# Changing a nanobody against a PemK family transcriptional regulator

The target is a PemK family transcriptional regulator from Bacillaceae.

Target sequence: MIKTVKRGEVYLANMDTDVQGVLIVQNNRGNLFSPTTIVLEIKDTKIDYFSLRTIDKSRLIKRVGQLSTYQMQQVSENMTAVILGVREPALV

Starting nanobody, numbered sequentially along its chain: EVQLVESGGGLVQPGGSLRLSCAASGRDVDVVYMGWYRQAPGKGRELVAGITSDGSYTGYADSVKGRFTISRDNAKNTLYLQMNSLRPEDTAVYYCAFLVVRLNELGTYFYRYWGQGTLVTVSS

Predicted complex (target, then binder):
């Protein structure tokens, strides 16, 4: 069982219907103290900013990589626009 | 690019056994997970069993636990599904799939390669 995760890590996860890639986006204080974490699903070749999920860490199968600091800055900017509505994305 | 070919399907009586094989060919890629899926007539495709490329994790659908065993022969680059105590509800087209991951400066890429499927019919 995976017990420690960090923001920016990429995992394979059991999402009930299939095994999928997920990106850890929960802050590391939450990751340290919670049995759950917050992920964005990775569908095919891109992060799906509309698939924000809180999942139990027991769903995490294996760490397969980590995004760089620069990549995570872009993720945070996109989350701000898409999820928090600070700057709305293009309709398409 | 990876090409996957399933074999071993056929007609079998309830309670019987079959062993499916999935031969992989093509370029070496960063395969992280391999799985068997099935699709019964009129239903969606479902994950039956999966195994990580290093073998550290295996998972099974509840409907097949204790009856099916997934395994990999690294030397032959072949994925197997041993199916025992077969039931009529196991009748489906079975597909293997390999999940490849690539991480680069632009993002994370997950791509799933699929075989063409092999039919398993469980009927008296």
């Amino acid at each position: 069982m995976i017990k420690t995760v960090k923001r920016g890590e990429v995992y394979l996860a059991n999402m009930d219907t299939d095994v999928q890639g997920v990106l850890i986006v929960q802050n590391n204080r939450g990751n340290l103290f919670s049995p759950t974490t917050i992920v964005l699903e990775i569908k095919d070749t891109k992060i799906d900013y509309f698939s924000l999920r809180t999942i139990d860490k027991s769903r995490l199968i294996k760490r397969v990589g980590q995004l760089s600091t620069y990549q995570m800055q872009q993720v945070s900017e996109n989350m701000t626009a898409v999820i928090l509505g600070v700057r709305e994305p293009a309709l398409v | 690019e990876v090409q996957l070919v399933e074999s071993g399907g056929g007609l079998v009586q309830p309670g019987g056994s079959l062993r499916l094989s999935c031969a992989a060919s093509g370029r070496d890629v960063d395969v992280v997970y391999m799985g068997w899926y099935r699709q019964a007539p009129g239903k969606g495709r479902e994950l039956v069993a999966g195994i990580t490329s290093d073998g550290s994790y295996t998972g099974y659908a509840d409907s097949v636990k204790g009856r099916f065993t997934i395994s990999r022969d690294n030397a032959k680059n072949t994925l197997y599904l041993q199916m025992n105590s077969l039931r009529p509800e196991d009748t489906a087209v079975y597909y293997c799939a390999f999940l490849v991951v690539r991480l680069n400066e632009l993002g994370t890429y997950f791509y799933r390669y699929w075989g063409q499927g092999t039919l398993v019919t469980v009927s008296s």

Every structure and binding outcome here is predicted by computer, and none is measured.

## Trial 1: Y57R

With Y57R, computed binding goes down relative to the starting design. In the nanobody's CDR2, Y57 rests against target I61. Arginine keeps that contact and adds a hydrogen bond to the I61 backbone, while binder Y33 gains contact with target L12. These gains do not explain the decline, though a flexible arginine may cost more to hold in place than a ring. The starting design remains the current lead.

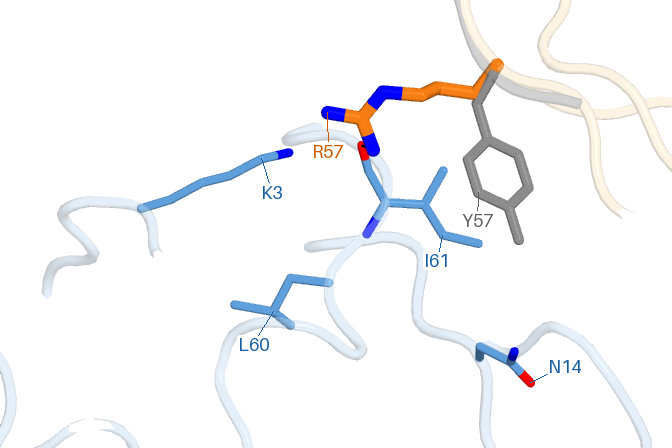
Y57R is shown with the old side chain in gray, the new one in orange, and target K3, N14, L60 and I61 in blue. The close-ups each come from a single predicted structure, whose polar contacts are dashed; some don't hold up in repeat predictions, and the text doesn't count them.

## Trial 2: L103F+F110R+Y111R

The L103F+F110R+Y111R variant is a far poorer predicted binder and is dropped. In the current lead's CDR3, L103 meets target G65 and Y111 has no steady partner. Binder F110 nestles among target V10, L12, G21, I42 and V64, with a backbone-to-backbone hydrogen bond to D44. The variant cannot be placed reliably on the target. Putting a charge into the greasy site around F110 is a plausible cause, but this trial does not isolate it.

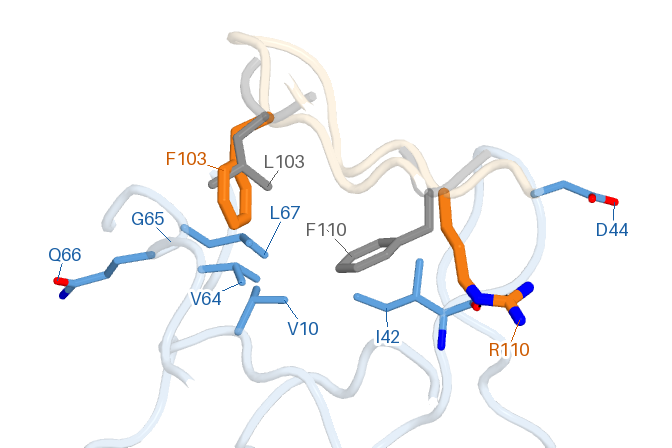
F110R and L103F appear with target V10, I42, D44, V64, G65, Q66 and L67.

## Trial 3: Y109F

Y109F leaves predicted affinity about the same and is not kept. Either ring at this CDR3 position leans on target T45, which suggests that the tyrosine hydroxyl contributes little.

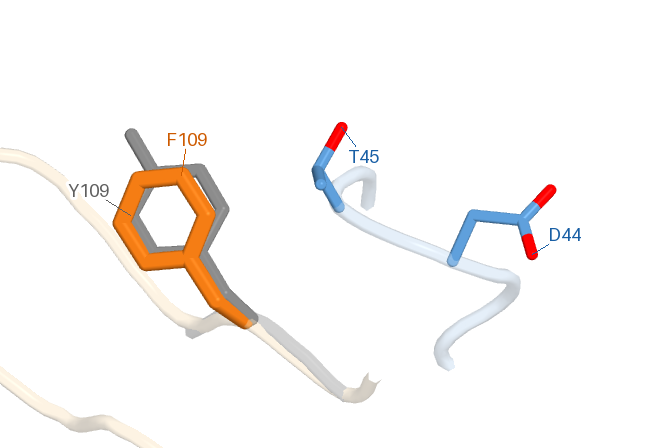
Y109F is drawn beside target D44 and T45.

## Trial 4: Y33H

Y33H is predicted to be tolerated, with no clear gain. In CDR1, Y33 contacts target V19, and the smaller histidine ring contacts both V19 and L12. An added contact evidently need not improve a design, and the current lead stands.

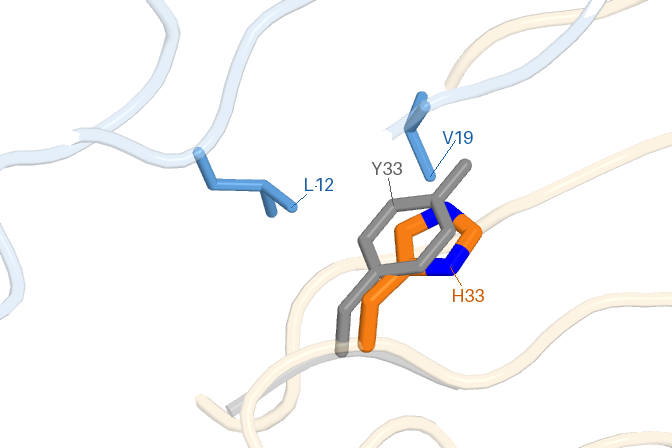
Y33H is shown with target L12 and V19.

## Trial 5: T52Q

Predicted affinity decreases sharply with T52Q, so threonine stays. This CDR2 residue only grazes target L12 and I61. Glutamine reaches target K62, but binder V32 loses its hydrophobic contact with target V64. The longer side chain may nudge the neighboring loop out of position, which would let a residue with little contact of its own matter a great deal.

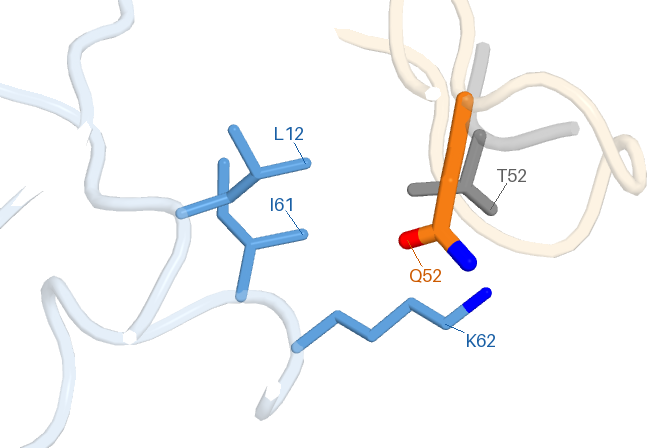
T52Q appears alongside target L12, I61 and K62.

## Trial 6: Y33M+D54W+E105V

Together, Y33M+D54W+E105V are predicted to be severely damaging, and none is kept. In the current lead, Y33 touches target V19, D54 in CDR2 forms a salt bridge with target K62, and E105 in CDR3 makes a backbone hydrogen bond to target Q71. No trustworthy bound arrangement emerges for the variant. Tryptophan adds bulk and cannot form the salt bridge, but either of the other changes could also contribute.

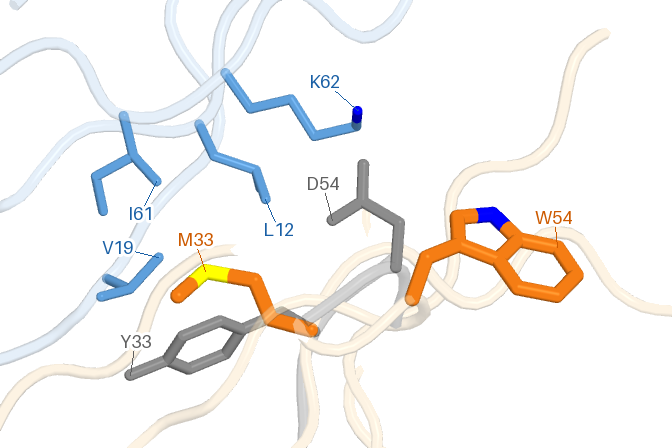
D54W and Y33M, with the variant laid onto the earlier design's pose, are shown with target L12, V19, I61 and K62.

## Trial 7: D54E

Computed binding holds steady with D54E. Glutamate preserves the salt bridge to target K62, and its longer side chain also lies against the lysine. The position seems to accept either length of acid, and the current lead keeps aspartate.

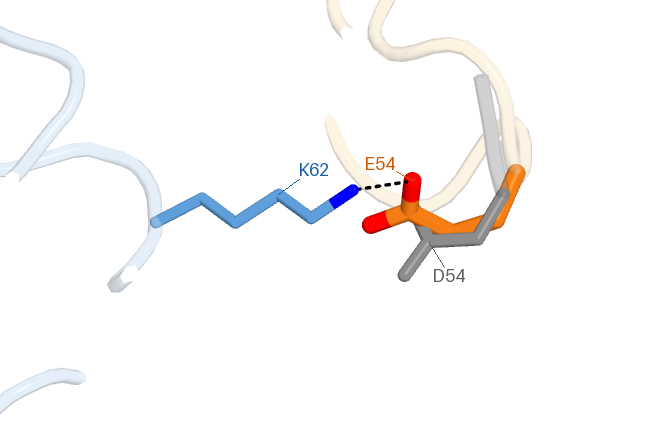
D54E is drawn with target K62.

## Trial 8: Y109S

Y109S makes little difference to predicted affinity, and the current lead is unchanged. Serine still touches target T45 despite being much smaller than tyrosine. That contact apparently does not require an aromatic ring.

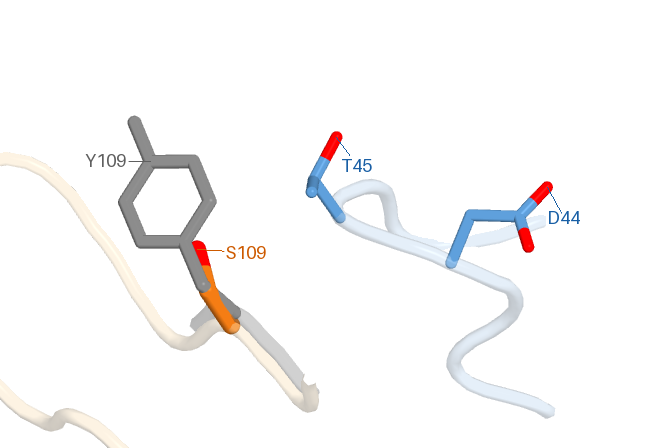
Y109S appears next to target D44 and T45.

## Trial 9: Y33K+L103R+Y109K

Computed binding goes down steeply with Y33K+L103R+Y109K, and the variant is discarded. The original side chains meet target V19, G65 and T45, respectively, while the variant's placement is too uncertain to assign contacts. Each change brings a positive charge to an uncharged contact, where shedding water could be costly. Their separate effects are unknown.

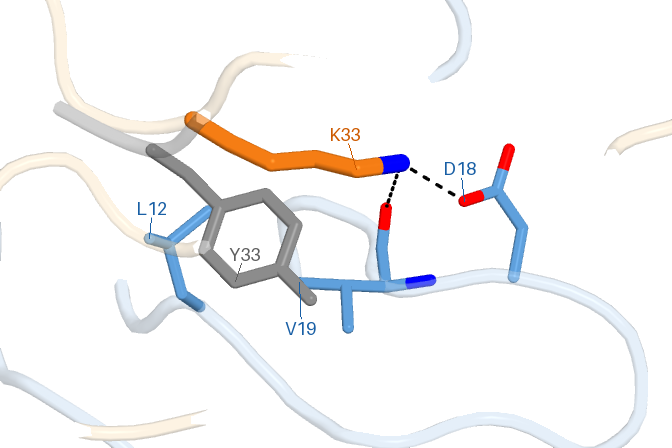
Y33K is shown with target L12, D18 and V19.

## Trial 10: L103F

On its own, L103F increases predicted affinity, and this variant becomes the current lead. Leucine contacts only target G65, whereas phenylalanine spreads across V10, V64, G65 and L67. Binder T108 also gains contact with target L67, although binder V101 loses target V64. The broad ring probably covers this hydrophobic patch more fully.

L103F is also part of trial 2, so the decline there now points toward one or both arginines. A useful change can be hidden by those that accompany it.

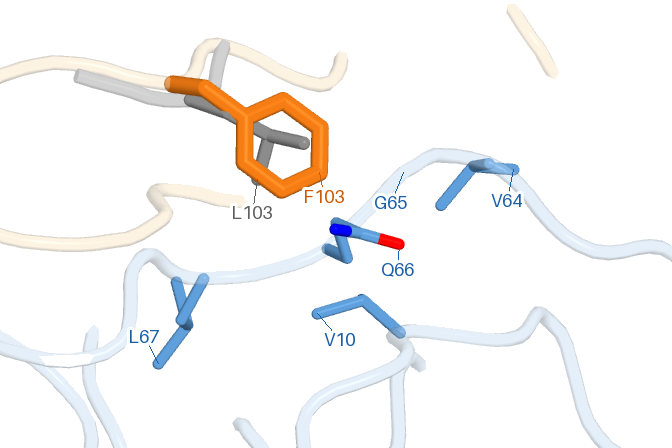
L103F is drawn among target V10, V64, G65, Q66 and L67.

## Trial 11: L106R+T108V+Y109S

Adding L106R+T108V+Y109S gives a better predicted binder, and all three CDR3 changes join L103F in the current lead. Binder residue 106 only brushes target Q71, whether leucine or arginine. T108 contacts target I42 and L67, while V108 contacts V10, I47 and L67. Binder S109 stays against target T45 and adds a hydrogen bond to its backbone.

Valine replaces threonine's hydroxyl with a methyl group, which should suit these nonpolar neighbors, and the new hydrogen bond may steady the loop. No single change can take the credit, and Y109S alone is neutral in the starting design.

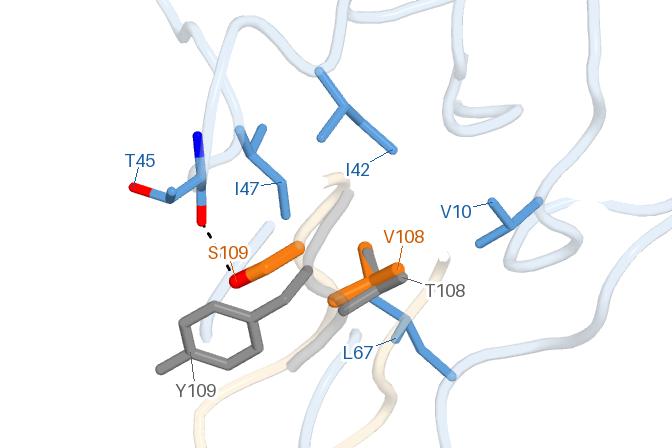
T108V and Y109S appear with target V10, I42, T45, I47 and L67.

## Trial 12: T52L+L99V+E105D

The combination T52L+L99V+E105D is predicted to be damaging and is not carried forward. In the current lead, T52 contacts target K62, and leucine extends this to I61. In CDR3, L99 skims target L12 and V19, but the shorter valine makes no lasting contact. D105 retains the backbone hydrogen bond to target Q71.

Elsewhere, binder V101 and F110 gain contact with target V64 and L12, respectively, while binder D54 no longer lies closely against target K62. Crowding at position 52 would agree with the T52Q result, though L99V could matter too.

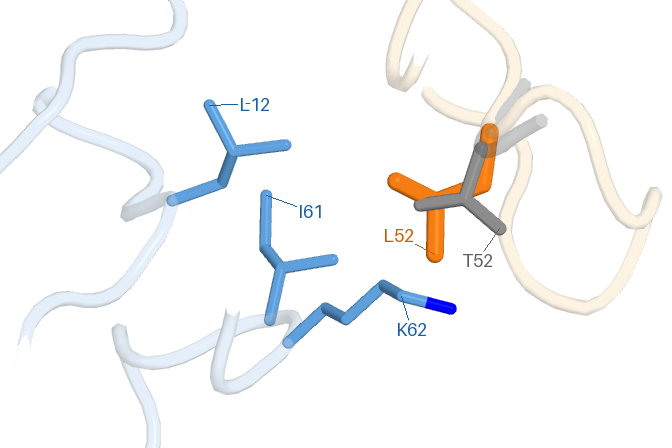
T52L is shown beside target L12, I61 and K62.

## Trial 13: N104D+E105D+Y111T

With N104D+E105D+Y111T, predicted affinity is essentially unchanged, so the current lead stays. Binder D104 keeps the backbone hydrogen bond to target Q71, while that of residue 105 fades to a glancing touch. Y111 rests on target T45 in the current lead, but threonine hardly reaches it, and binder S109 loses its hydrogen bond there. These CDR3 contacts appear dispensable, unless the changes offset one another.

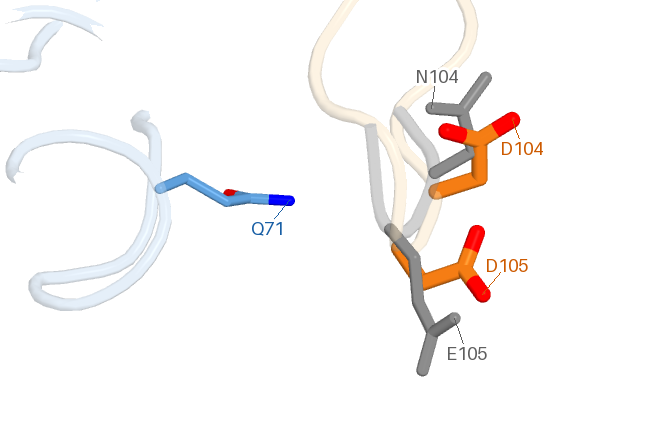
N104D and E105D are drawn with target Q71.

## Trial 14: Y111T

Y111T alone is predicted to be tolerated but brings no advantage and is not kept. Again the contact with target T45 dwindles, and binder S109 loses its hydrogen bond to the T45 backbone. This weakens the case for that bond as the source of the gain in trial 11.

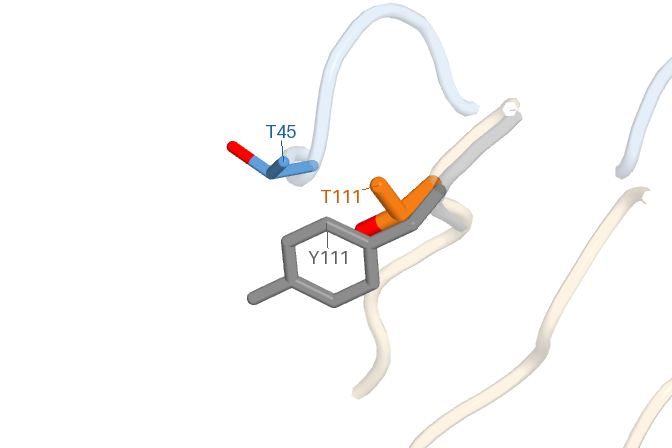
Y111T appears with target T45.

## Trial 15: E105D

Computed binding stays level with E105D, and the current lead retains glutamate. Both acids make the backbone hydrogen bond to target Q71, an interaction that need not depend on side-chain length. The decline in trial 12 therefore more likely comes from T52L, L99V or both.

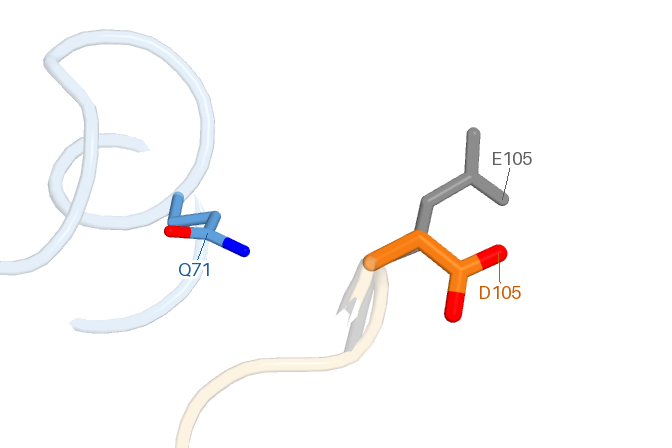
E105D is shown next to target Q71.

## Trial 16: N104D

The N104D variant is neither a better nor a poorer predicted binder and is set aside. Aspartate resembles asparagine in shape and preserves the backbone hydrogen bond to target Q71. Its negative charge finds no new partner, which fits the neutral result.

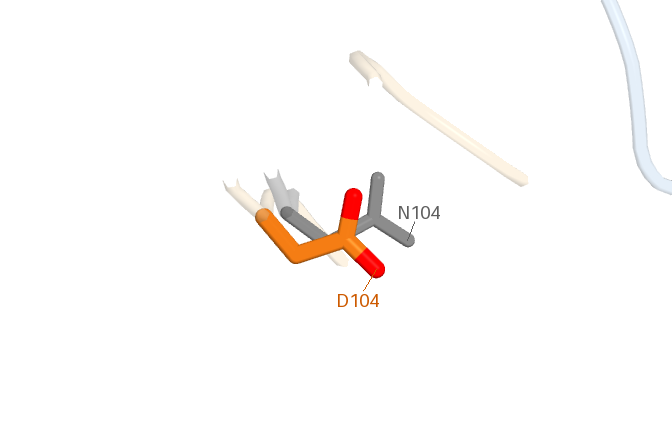
N104D is shown with no target residue close enough to be drawn.

## Trial 17: F103S

Predicted affinity decreases with F103S, so phenylalanine stays. Its ring covers target V10, V64, G65, Q66 and L67 in the current lead, whereas serine holds no stable contact. Binder V108 also loses target I47, and the contacts that binder F110 gains with target L12 and V64 do not make up the difference. Together with trial 10, this suggests that the patch rewards a large nonpolar side chain.

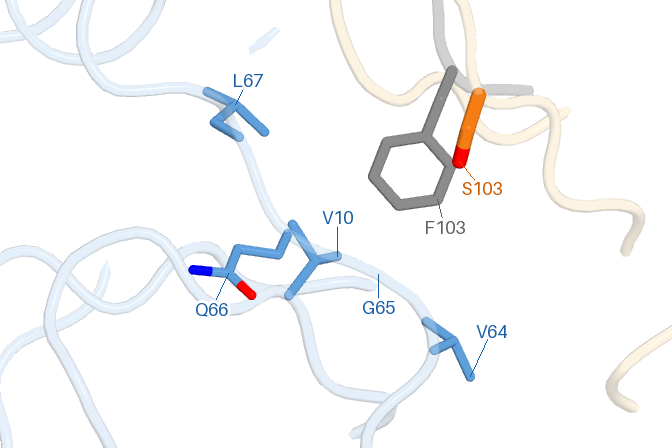
F103S is drawn with target V10, V64, G65, Q66 and L67.

## Trial 18: F110M

F110M leaves computed binding about where it is and is not adopted. In the current lead, F110 lies against target V10, G21 and I42, and its backbone bonds to that of D44. Methionine keeps G21 and I42 and moves the backbone bond to target T45, against which binder S109 no longer rests. A flexible hydrophobic side chain can apparently stand in for the ring.

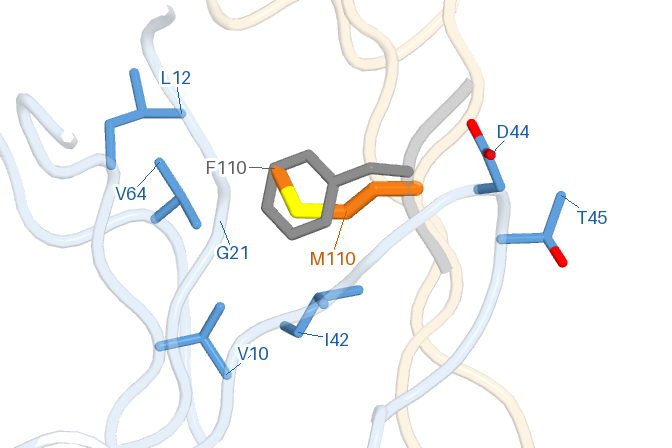
F110M appears among target V10, L12, G21, I42, D44, T45 and V64.

## The final design: L103F+L106R+T108V+Y109S

The best design overall comes from trial 11 and carries L103F+L106R+T108V+Y109S, all in CDR3. It is a far better predicted binder than the starting nanobody, and its interface is modelled with confidence.

Final sequence: EVQLVESGGGLVQPGGSLRLSCAASGRDVDVVYMGWYRQAPGKGRELVAGITSDGSYTGYADSVKGRFTISRDNAKNTLYLQMNSLRPEDTAVYYCAFLVVRFNERGVSFYRYWGQGTLVTVSS

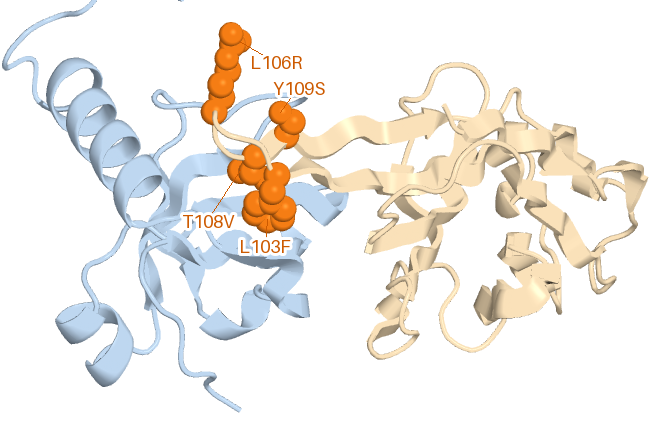
The whole final complex shows the target in pale blue and the binder in pale orange, with side chains that differ from the start as orange spheres.

## What this target wants from a binder

The predictions favor a CDR3 that covers the hydrophobic surface around target V10, I42, I47, V64 and L67. The clearest preference is at binder position 103, where phenylalanine outperforms both leucine and serine. Position 110 suits a sizable nonpolar residue, either phenylalanine or methionine, with its backbone bonded to the target's. Valine fits at 108, although its contribution is not separated from those of R106 and S109.

Polar contacts accompany this core. Binder position 54 pairs with target K62 as either aspartate or glutamate. Target D18 takes a hydrogen bond from binder framework residue Y37 and a salt bridge from binder R112, while binder V32 covers target L12 and V64. These last three binder positions are never varied, so their preferences are untested. Binder positions 104 and 105 make backbone hydrogen bonds to target Q71 and accept aspartate. There is latitude, too, for histidine at 33, a ring or serine at 109, and threonine at 111.

The predictions favor keeping the small threonine at binder position 52 and tyrosine over arginine at 57. They disfavor the combinations that bring positive charges onto the hydrophobic surface, as well as the one that includes tryptophan in place of the acid at 54, though the individual causes there remain inferences.